Interviewer: What surface does this antibody Fv cover on its target, a TF-B3 domain-containing protein from Corchorus?

The target sequence is MALCSKIIEHDDTGRYLTINQIYTEPFPSAAASGKLRVEDNNGIVWILSYRVKSGGTRVFSGDWPRFVQNYKVKAGNTIVIGMNGTGSTDHKIEVM

The starting binder is VH: QVQLVQSGAEVKKPGASVKVSCKASGYTFTDYLIHWVRQAPGQGLEWMGWINPKYGNTNYTQMFQGRVTMTRDTSISTAYMEVSRLRSDDTAVYYCARGTLTPSSGSEMDVWGKGTTVTVSS VL: QSALTQPPSASGSPGQSVTISCTGTSSDIGDNNYISWYQQHPGKAPKLMIYEVSKRPSGVPDRFSGSKSGNTASLTVSGLQAEDEADYYCSSSTPNFTMVFGGGTKLTVL

The predicted pose of the binder on its target:
Amino acid sequence: MALCSKIIEHDDTGRYLTINQIYTEPFPSAAASGKLRVEDNNGIVWILSYRVKSGGTRVFSGDWPRFVQNYKVKAGNTIVIGMNGTGSTDHKIEVM
Amino acid sequence: QVQLVQSGAEVKKPGASVKVSCKASGYTFTDYLIHWVRQAPGQGLEWMGWINPKYGNTNYTQMFQGRVTMTRDTSISTAYMEVSRLRSDDTAVYYCARGTLTPSSGSEMDVWGKGTTVTVSS
Amino acid sequence: QSALTQPPSASGSPGQSVTISCTGTSSDIGDNNYISWYQQHPGKAPKLMIYEVSKRPSGVPDRFSGSKSGNTASLTVSGLQAEDEADYYCSSSTPNFTMVFGGGTKLTVL
């Protein structure tokens, strides 16, 4: 079940990922900032630092630049963060 | 204490297969990758691949195309690496090593087994 | 042939500093922050000395330091001691966590 998604823009391929489209609240948690553990399709766990800005935009950092480099994420790709049913973390991340 | 214990030395003929075991203790086996690295006599380290014990998925270096199989048994916290169709140039010490699943919270290969010597000779 | 190039040997006298280089492509080194260094004494398994270019695991003395400039990563061993005589390997973690090692550098303490 997807909790948020973004069609990647050029500004997202650097230090920060910004996401406005949030399908389910609270996300990542009730806290306005913290760390989110997301598992990819290979079982690698990425730690994304996040802040929820006024207006509801989520800004992710932390491991995000390494994820971009590792999967060669570029503008036009879609990032989806959702629930991870049987994985090692509560959340998963996919590139489409 | 975190520990990887490998099976003993093997002597094999060309064309045979060898299966090396790596038993983990002192940590949650399914929370880390297991890498396999070999070292031929007098040579450098050569990465062979990894297995994720949680799901059993693997990633092999191209050099071992179709000859390497990595498996695990989570009930006994043990990883296995098998090389088939052995050649004399497969003679090496084979190491298993624990690697982080979470890049930013740990090191790539922080705990190593002592190695398993595999000798391939006719 | 190694994807990462290291000098085959290096040497220094006790108390001096030695720097070992590790050169690769932009994807392996220049744009990659997941570079590690391993020490291997004869007959022993490798030991992680540096990860993420410059971070030391617990128990590794601060006289071991790492850095990167352009497509070259460097391990510097300061205050050389006899026990530092070993083989040193750089490595990088590439896409899908595929790993590559340098060819190794034999460090001799004179």

Designer: A patch of strands, the loop joining them, and a neighbouring helix. Nothing here is measured: the structures and effects on binding are all computed. H: and L: mark the binder's heavy and light chains, target residues have no prefix, and numbering runs sequentially along each chain. Each candidate is built on, and compared with, the best design so far.

Interviewer: How does L:S27N/L:N32V/L:N33E look for binding?

Designer: Poor; predicted binding deteriorates. The original CDR-L1 residues each graze Gln69 on the helix, and the variant cannot be placed reliably. Such light contacts don't explain the loss, so we keep the starting design.

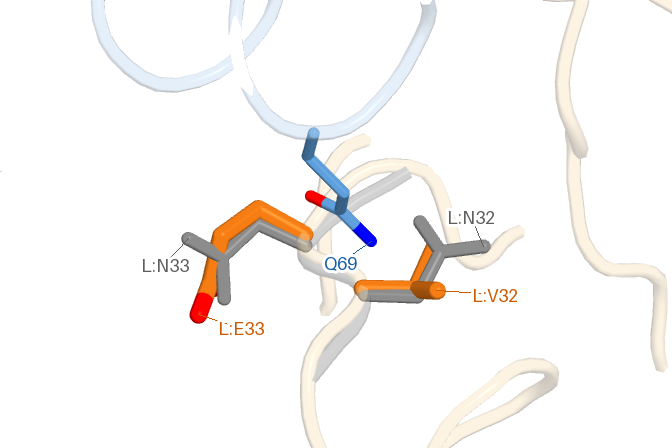
L:N32V and L:N33E near Gln69, laid onto the earlier pose, with old side chains gray, new ones orange and target residues blue. Only one of the repeated predictions is pictured each time, with dashes for its possible hydrogen bonds; some don't hold up in repeat predictions, and the text doesn't count them.

Interviewer: Summarise the binding consequence of H:Y55N/L:D31L.

Designer: Greatly reduced binding is predicted, with no dependable pose. H:Tyr55 in CDR-H2 hydrogen-bonds to Glu39 and lies against it and Gly43, while the L:Asp31 backbone bonds to Gln69. Asparagine may be too short to replace the ring, though either mutation could be responsible.

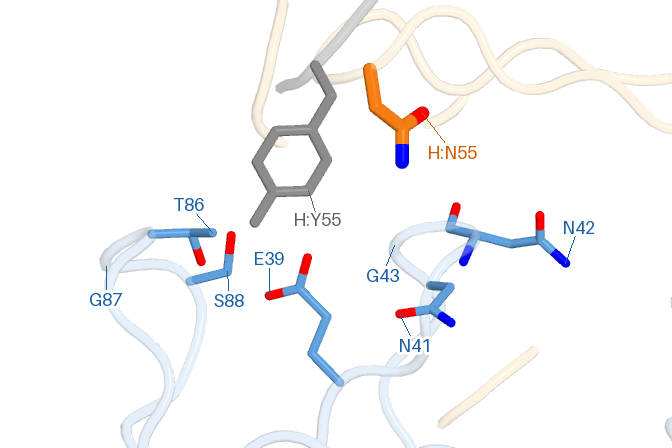
H:Y55N with Glu39, Asn42 and Gly43.

Interviewer: Can you tell me whether H:Y55T/L:S27D damages the interface?

Designer: Yes, binding is expected to suffer badly, and the binder's placement is uncertain. L:Ser27 only brushes Gln69, so I suspect threonine, which lacks tyrosine's reach toward Glu39. The pair doesn't separate the two effects.

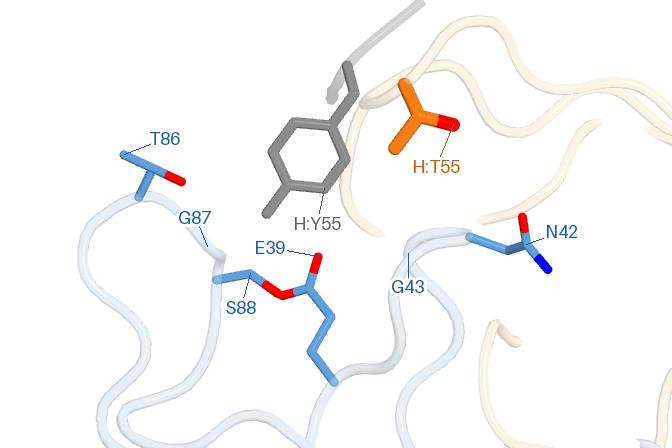
H:Y55T with Glu39, Asn42 and Gly43.

Interviewer: How does H:N57L/L:N96E/L:F97I look?

Designer: Very poor; modelled binding drops steeply, without a trustworthy pose. H:Asn57 bonds to the Asn42 backbone, which leucine's side chain cannot do. In CDR-L3, L:Asn96 bonds to Asn42 and Asn70, and L:Phe97 rests on Ile44, Trp46, Arg66 and Asn70. Isoleucine may fill that space less well, but the blame cannot be divided.

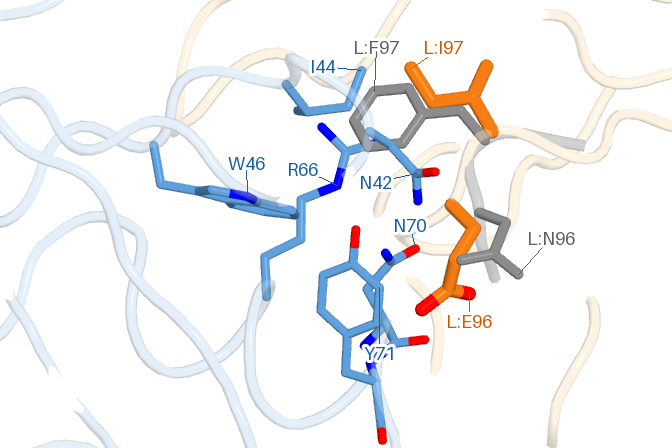
L:F97I and L:N96E laid onto the earlier pose, near Asn42, Ile44, Trp46, Arg66 and Asn70.

Interviewer: What is the consequence of H:T102I?

Designer: Enhanced binding is predicted. This CDR-H3 position touches Val45 and Ile47 before and after, and replacing a hydroxyl with hydrocarbon probably suits those greasy strand residues. Elsewhere, L:Glu52 gains a salt bridge to Arg66, while H:Leu33 leaves Ile44 and H:Pro103 leaves Arg66. This becomes the best design so far.

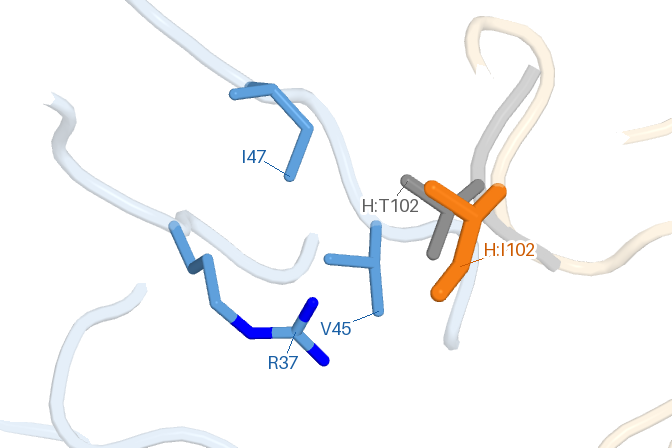
H:T102I with Arg37, Val45 and Ile47.

Interviewer: Does H:Y55R/H:G106I damage the interface?

Designer: Yes, severely in the prediction, which leaves the pose unresolved. By now H:Tyr55 reaches Gly87 and the Ser88 backbone as well as Glu39 and Gly43. H:Gly106 in CDR-H3 has no lasting contact. Losing the ring or the glycine's flexibility could matter, so neither mutation is kept.

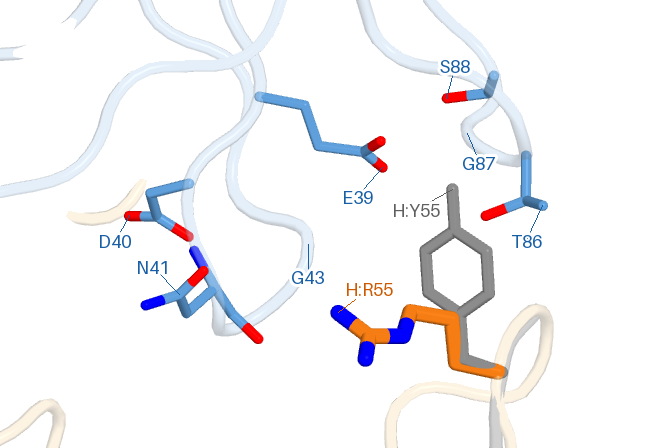
H:Y55R laid onto the earlier pose, near Glu39, Gly43, Gly87 and Ser88.

Interviewer: How does H:Y55W/H:N57D look for binding?

Designer: Very poor; computed binding falls sharply and no convincing pose emerges. Tryptophan lacks tyrosine's hydroxyl for Glu39, and aspartate lacks the amide hydrogens asparagine can offer the Asn42 backbone. It also brings negative charge toward an acidic stretch. Any of these might contribute.

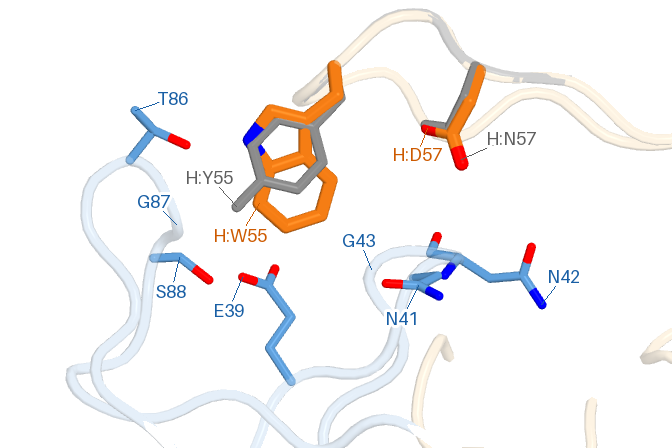
H:Y55W and H:N57D laid onto the earlier pose, near Glu39, Asn42 and Gly43.

Interviewer: Summarise the consequence of H:Y55R alone.

Designer: Reduced binding is predicted. Arginine forms a salt bridge with Glu39 and bonds to the Asp40 and Asn41 backbones, but gives up Gly87 and Ser88. The light chain also loses bonds to Asn42 and Gln69 and its salt bridge to Arg66. In this setting, the local gain apparently fails to cover those losses, and tyrosine stays.

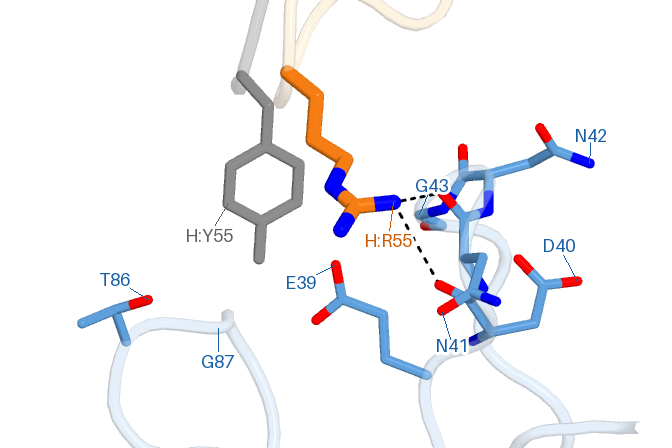
H:Y55R with Glu39, Asp40, Asn41, Asn42 and Gly43.

Interviewer: Can you tell me whether H:L101V/H:S104T harms the interface?

Designer: Yes, predicted binding suffers. Both sit in CDR-H3. H:Val101 keeps the backbone bond with Val45 but loses leucine's contact with Ile44. H:Thr104 merely touches Asp63, where serine makes a hydrogen bond. Either loss could explain it, and we keep neither mutation.

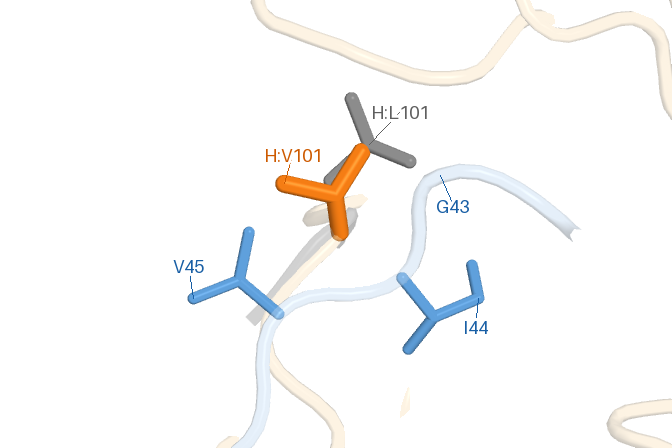
H:L101V with Gly43, Ile44 and Val45.

Interviewer: How does H:Y55R/L:N33D look?

Designer: Poor; modelled binding weakens. Arginine again pairs with Glu39 and the Asp40 and Asn41 backbones at the expense of Gly87 and Ser88. L:Asp33 loses asparagine's faint contact with Gln69. The best design so far still carries only H:T102I.

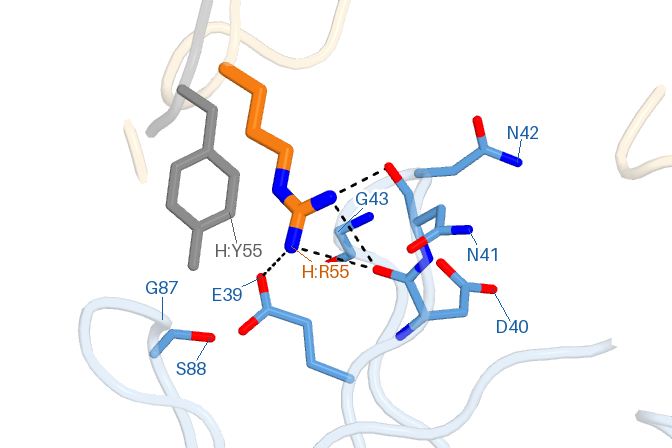
H:Y55R with Glu39, Asp40, Asn41 and Gly43.

Interviewer: What does H:P103Y/H:G106I do to binding?

Designer: It enhances predicted binding. H:Pro103 sits against Ile44 and Trp46. Tyrosine spreads across Trp46, Arg66 and Asn70, hydrogen-bonds to Asn70, and makes a backbone bond with Val45. Unlike proline, it has a backbone NH to donate, which may help. H:Ile106 just reaches Ile44, and L:Phe97 gains Tyr71. Both mutations carry forward and share the credit.

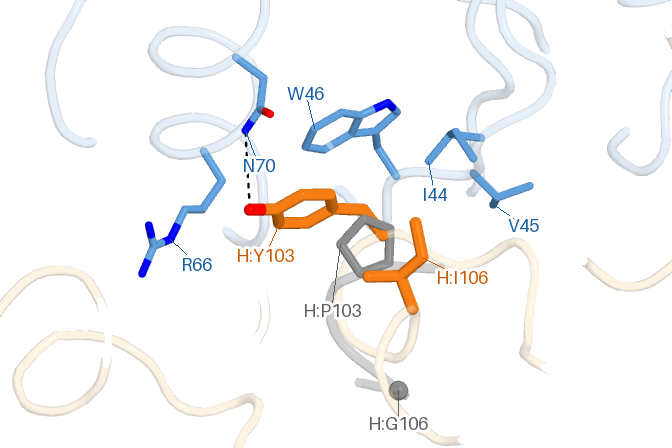
H:P103Y and H:G106I with Ile44, Val45, Trp46, Arg66 and Asn70.

Interviewer: Does H:I102L/H:Y103V damage the interface?

Designer: No, binding is expected to hold about level. H:Leu102 touches Val45 and Ile47, where isoleucine now touches only Val45. H:Val103 loses Asn70 but keeps Trp46, Arg66 and the Val45 backbone bond, and adds Ile44 and Asp63. That suggests the backbone bond matters more than the ring. With no clear gain, isoleucine and tyrosine stay.

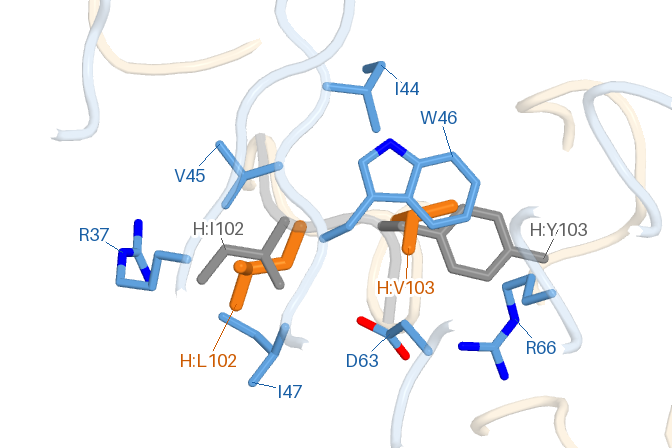
H:Y103V and H:I102L with Val45, Trp46, Ile47 and Arg66.

Interviewer: How does H:T100P/L:T94L look for binding?

Designer: Promising; predicted binding improves. Neither threonine has a steady contact, nor does H:Pro100, and L:Leu94 only skims Asn70. Elsewhere, L:Asn32 gains bonds to Arg66 and Gln69 and L:Tyr34 settles against Arg66, while H:Tyr103 loses its bond to Asn70. The effect may be indirect, through the shapes of CDR-H3 and CDR-L3. Both are kept.

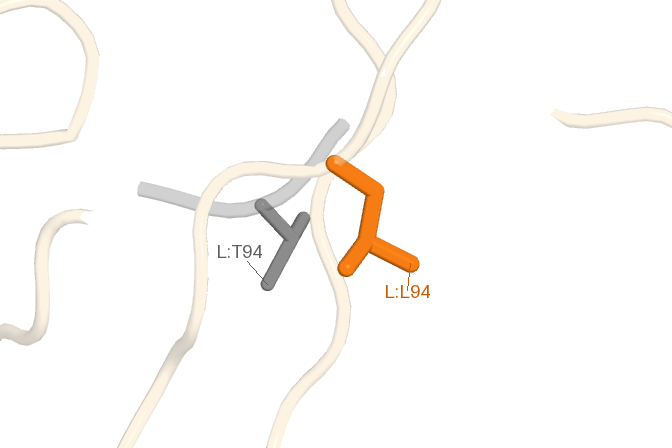
L:T94L, with no target residue close enough to draw.

Interviewer: Summarise the consequence of H:Y55R/H:S107H/H:E108T.

Designer: Enhanced binding is predicted, and all three are kept. H:Tyr55 by now holds only Glu39 and Gly43. Arginine makes the Glu39 salt bridge, bonds to the Asn41 backbone and lies along Asn42 and Gly43. The two CDR-H3 positions have no steady contact before or after, though nearby H:Ile106 closes on Ile44. Perhaps arginine costs less once tyrosine's Gly87 and Ser88 contacts are gone, but its partners could account for the gain.

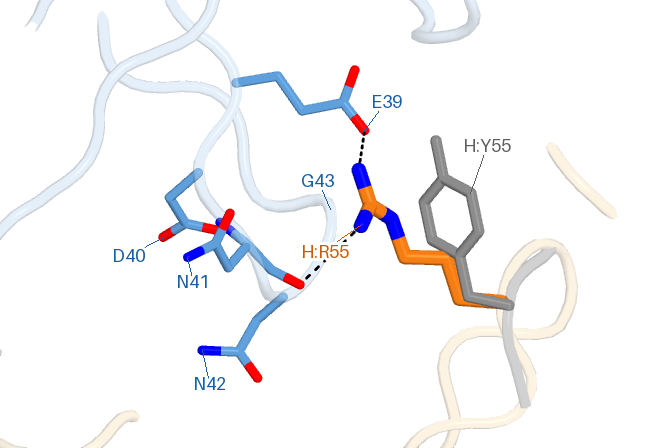
H:Y55R with Glu39, Asn41, Asn42 and Gly43.

Interviewer: Can you tell me whether H:L33P/H:I102L damages the interface?

Designer: Yes, predicted binding suffers heavily. H:Leu33 in CDR-H1 rests on Ile44, and proline loses that contact. H:Leu102 grazes Arg37 and Val45 like isoleucine, but misses Ile47. H:Leu101 loses its Val45 backbone bond, and H:Tyr103 leaves Trp46 and Arg66. Since H:I102L appears in an earlier neutral pair, proline is the likelier cause. Neither is kept.

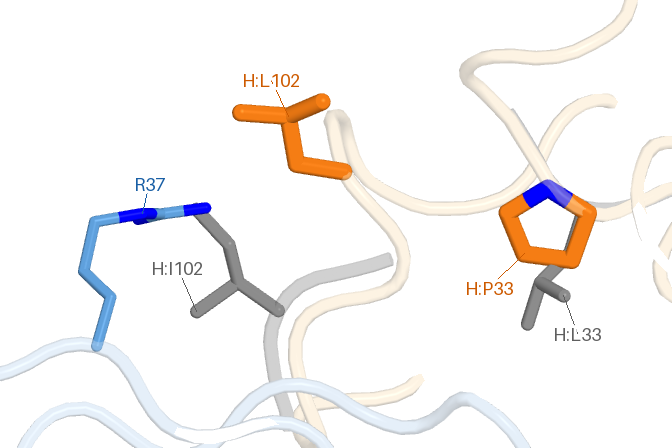
H:I102L and H:L33P near Arg37, with the old binder laid onto the new pose.

Interviewer: Which design is best overall?

Designer: The one carrying H:Y55R/H:T100P/H:T102I/H:P103Y/H:G106I/H:S107H/H:E108T/L:T94L. Its interface is modelled with confidence, and it is predicted to bind far better than the start.

Its sequence is VH: QVQLVQSGAEVKKPGASVKVSCKASGYTFTDYLIHWVRQAPGQGLEWMGWINPKRGNTNYTQMFQGRVTMTRDTSISTAYMEVSRLRSDDTAVYYCARGPLIYSSIHTMDVWGKGTTVTVSS VL: QSALTQPPSASGSPGQSVTISCTGTSSDIGDNNYISWYQQHPGKAPKLMIYEVSKRPSGVPDRFSGSKSGNTASLTVSGLQAEDEADYYCSSSLPNFTMVFGGGTKLTVL

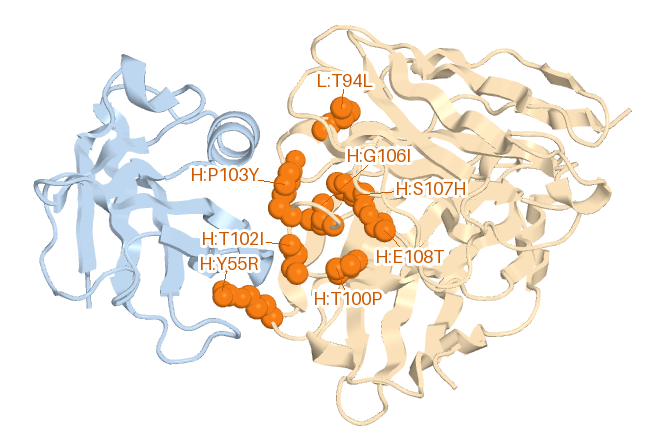
The whole final complex, with the target pale blue, the binder pale orange and the changed side chains as orange spheres.

Interviewer: What does this target want from a binder?

Designer: The predictions favor backbone pairing with Val45 through H:Leu101 and H:Tyr103, surrounded by hydrophobic side chains. That means isoleucine or perhaps leucine at H:102, tyrosine or perhaps valine at H:103, H:Leu33 and H:Ile106 on Ile44, and the L:Phe97 ring against Trp46 and the helix.

The edges favor polar partners: H:Asn52 and H:Asn57 for Asn42, and L:Asn32, L:Tyr34 and L:Asn96 for Asp63, Arg66, Gln69 and Asn70. Glu39 appears to suit a long hydrogen-bond donor at H:55, either tyrosine or, depending on the rest of the design, arginine.

The predictions argue against short side chains or tryptophan at H:55, proline at H:33, and replacing H:Asn57 or L:Phe97, although each warning comes from mutations made in combination.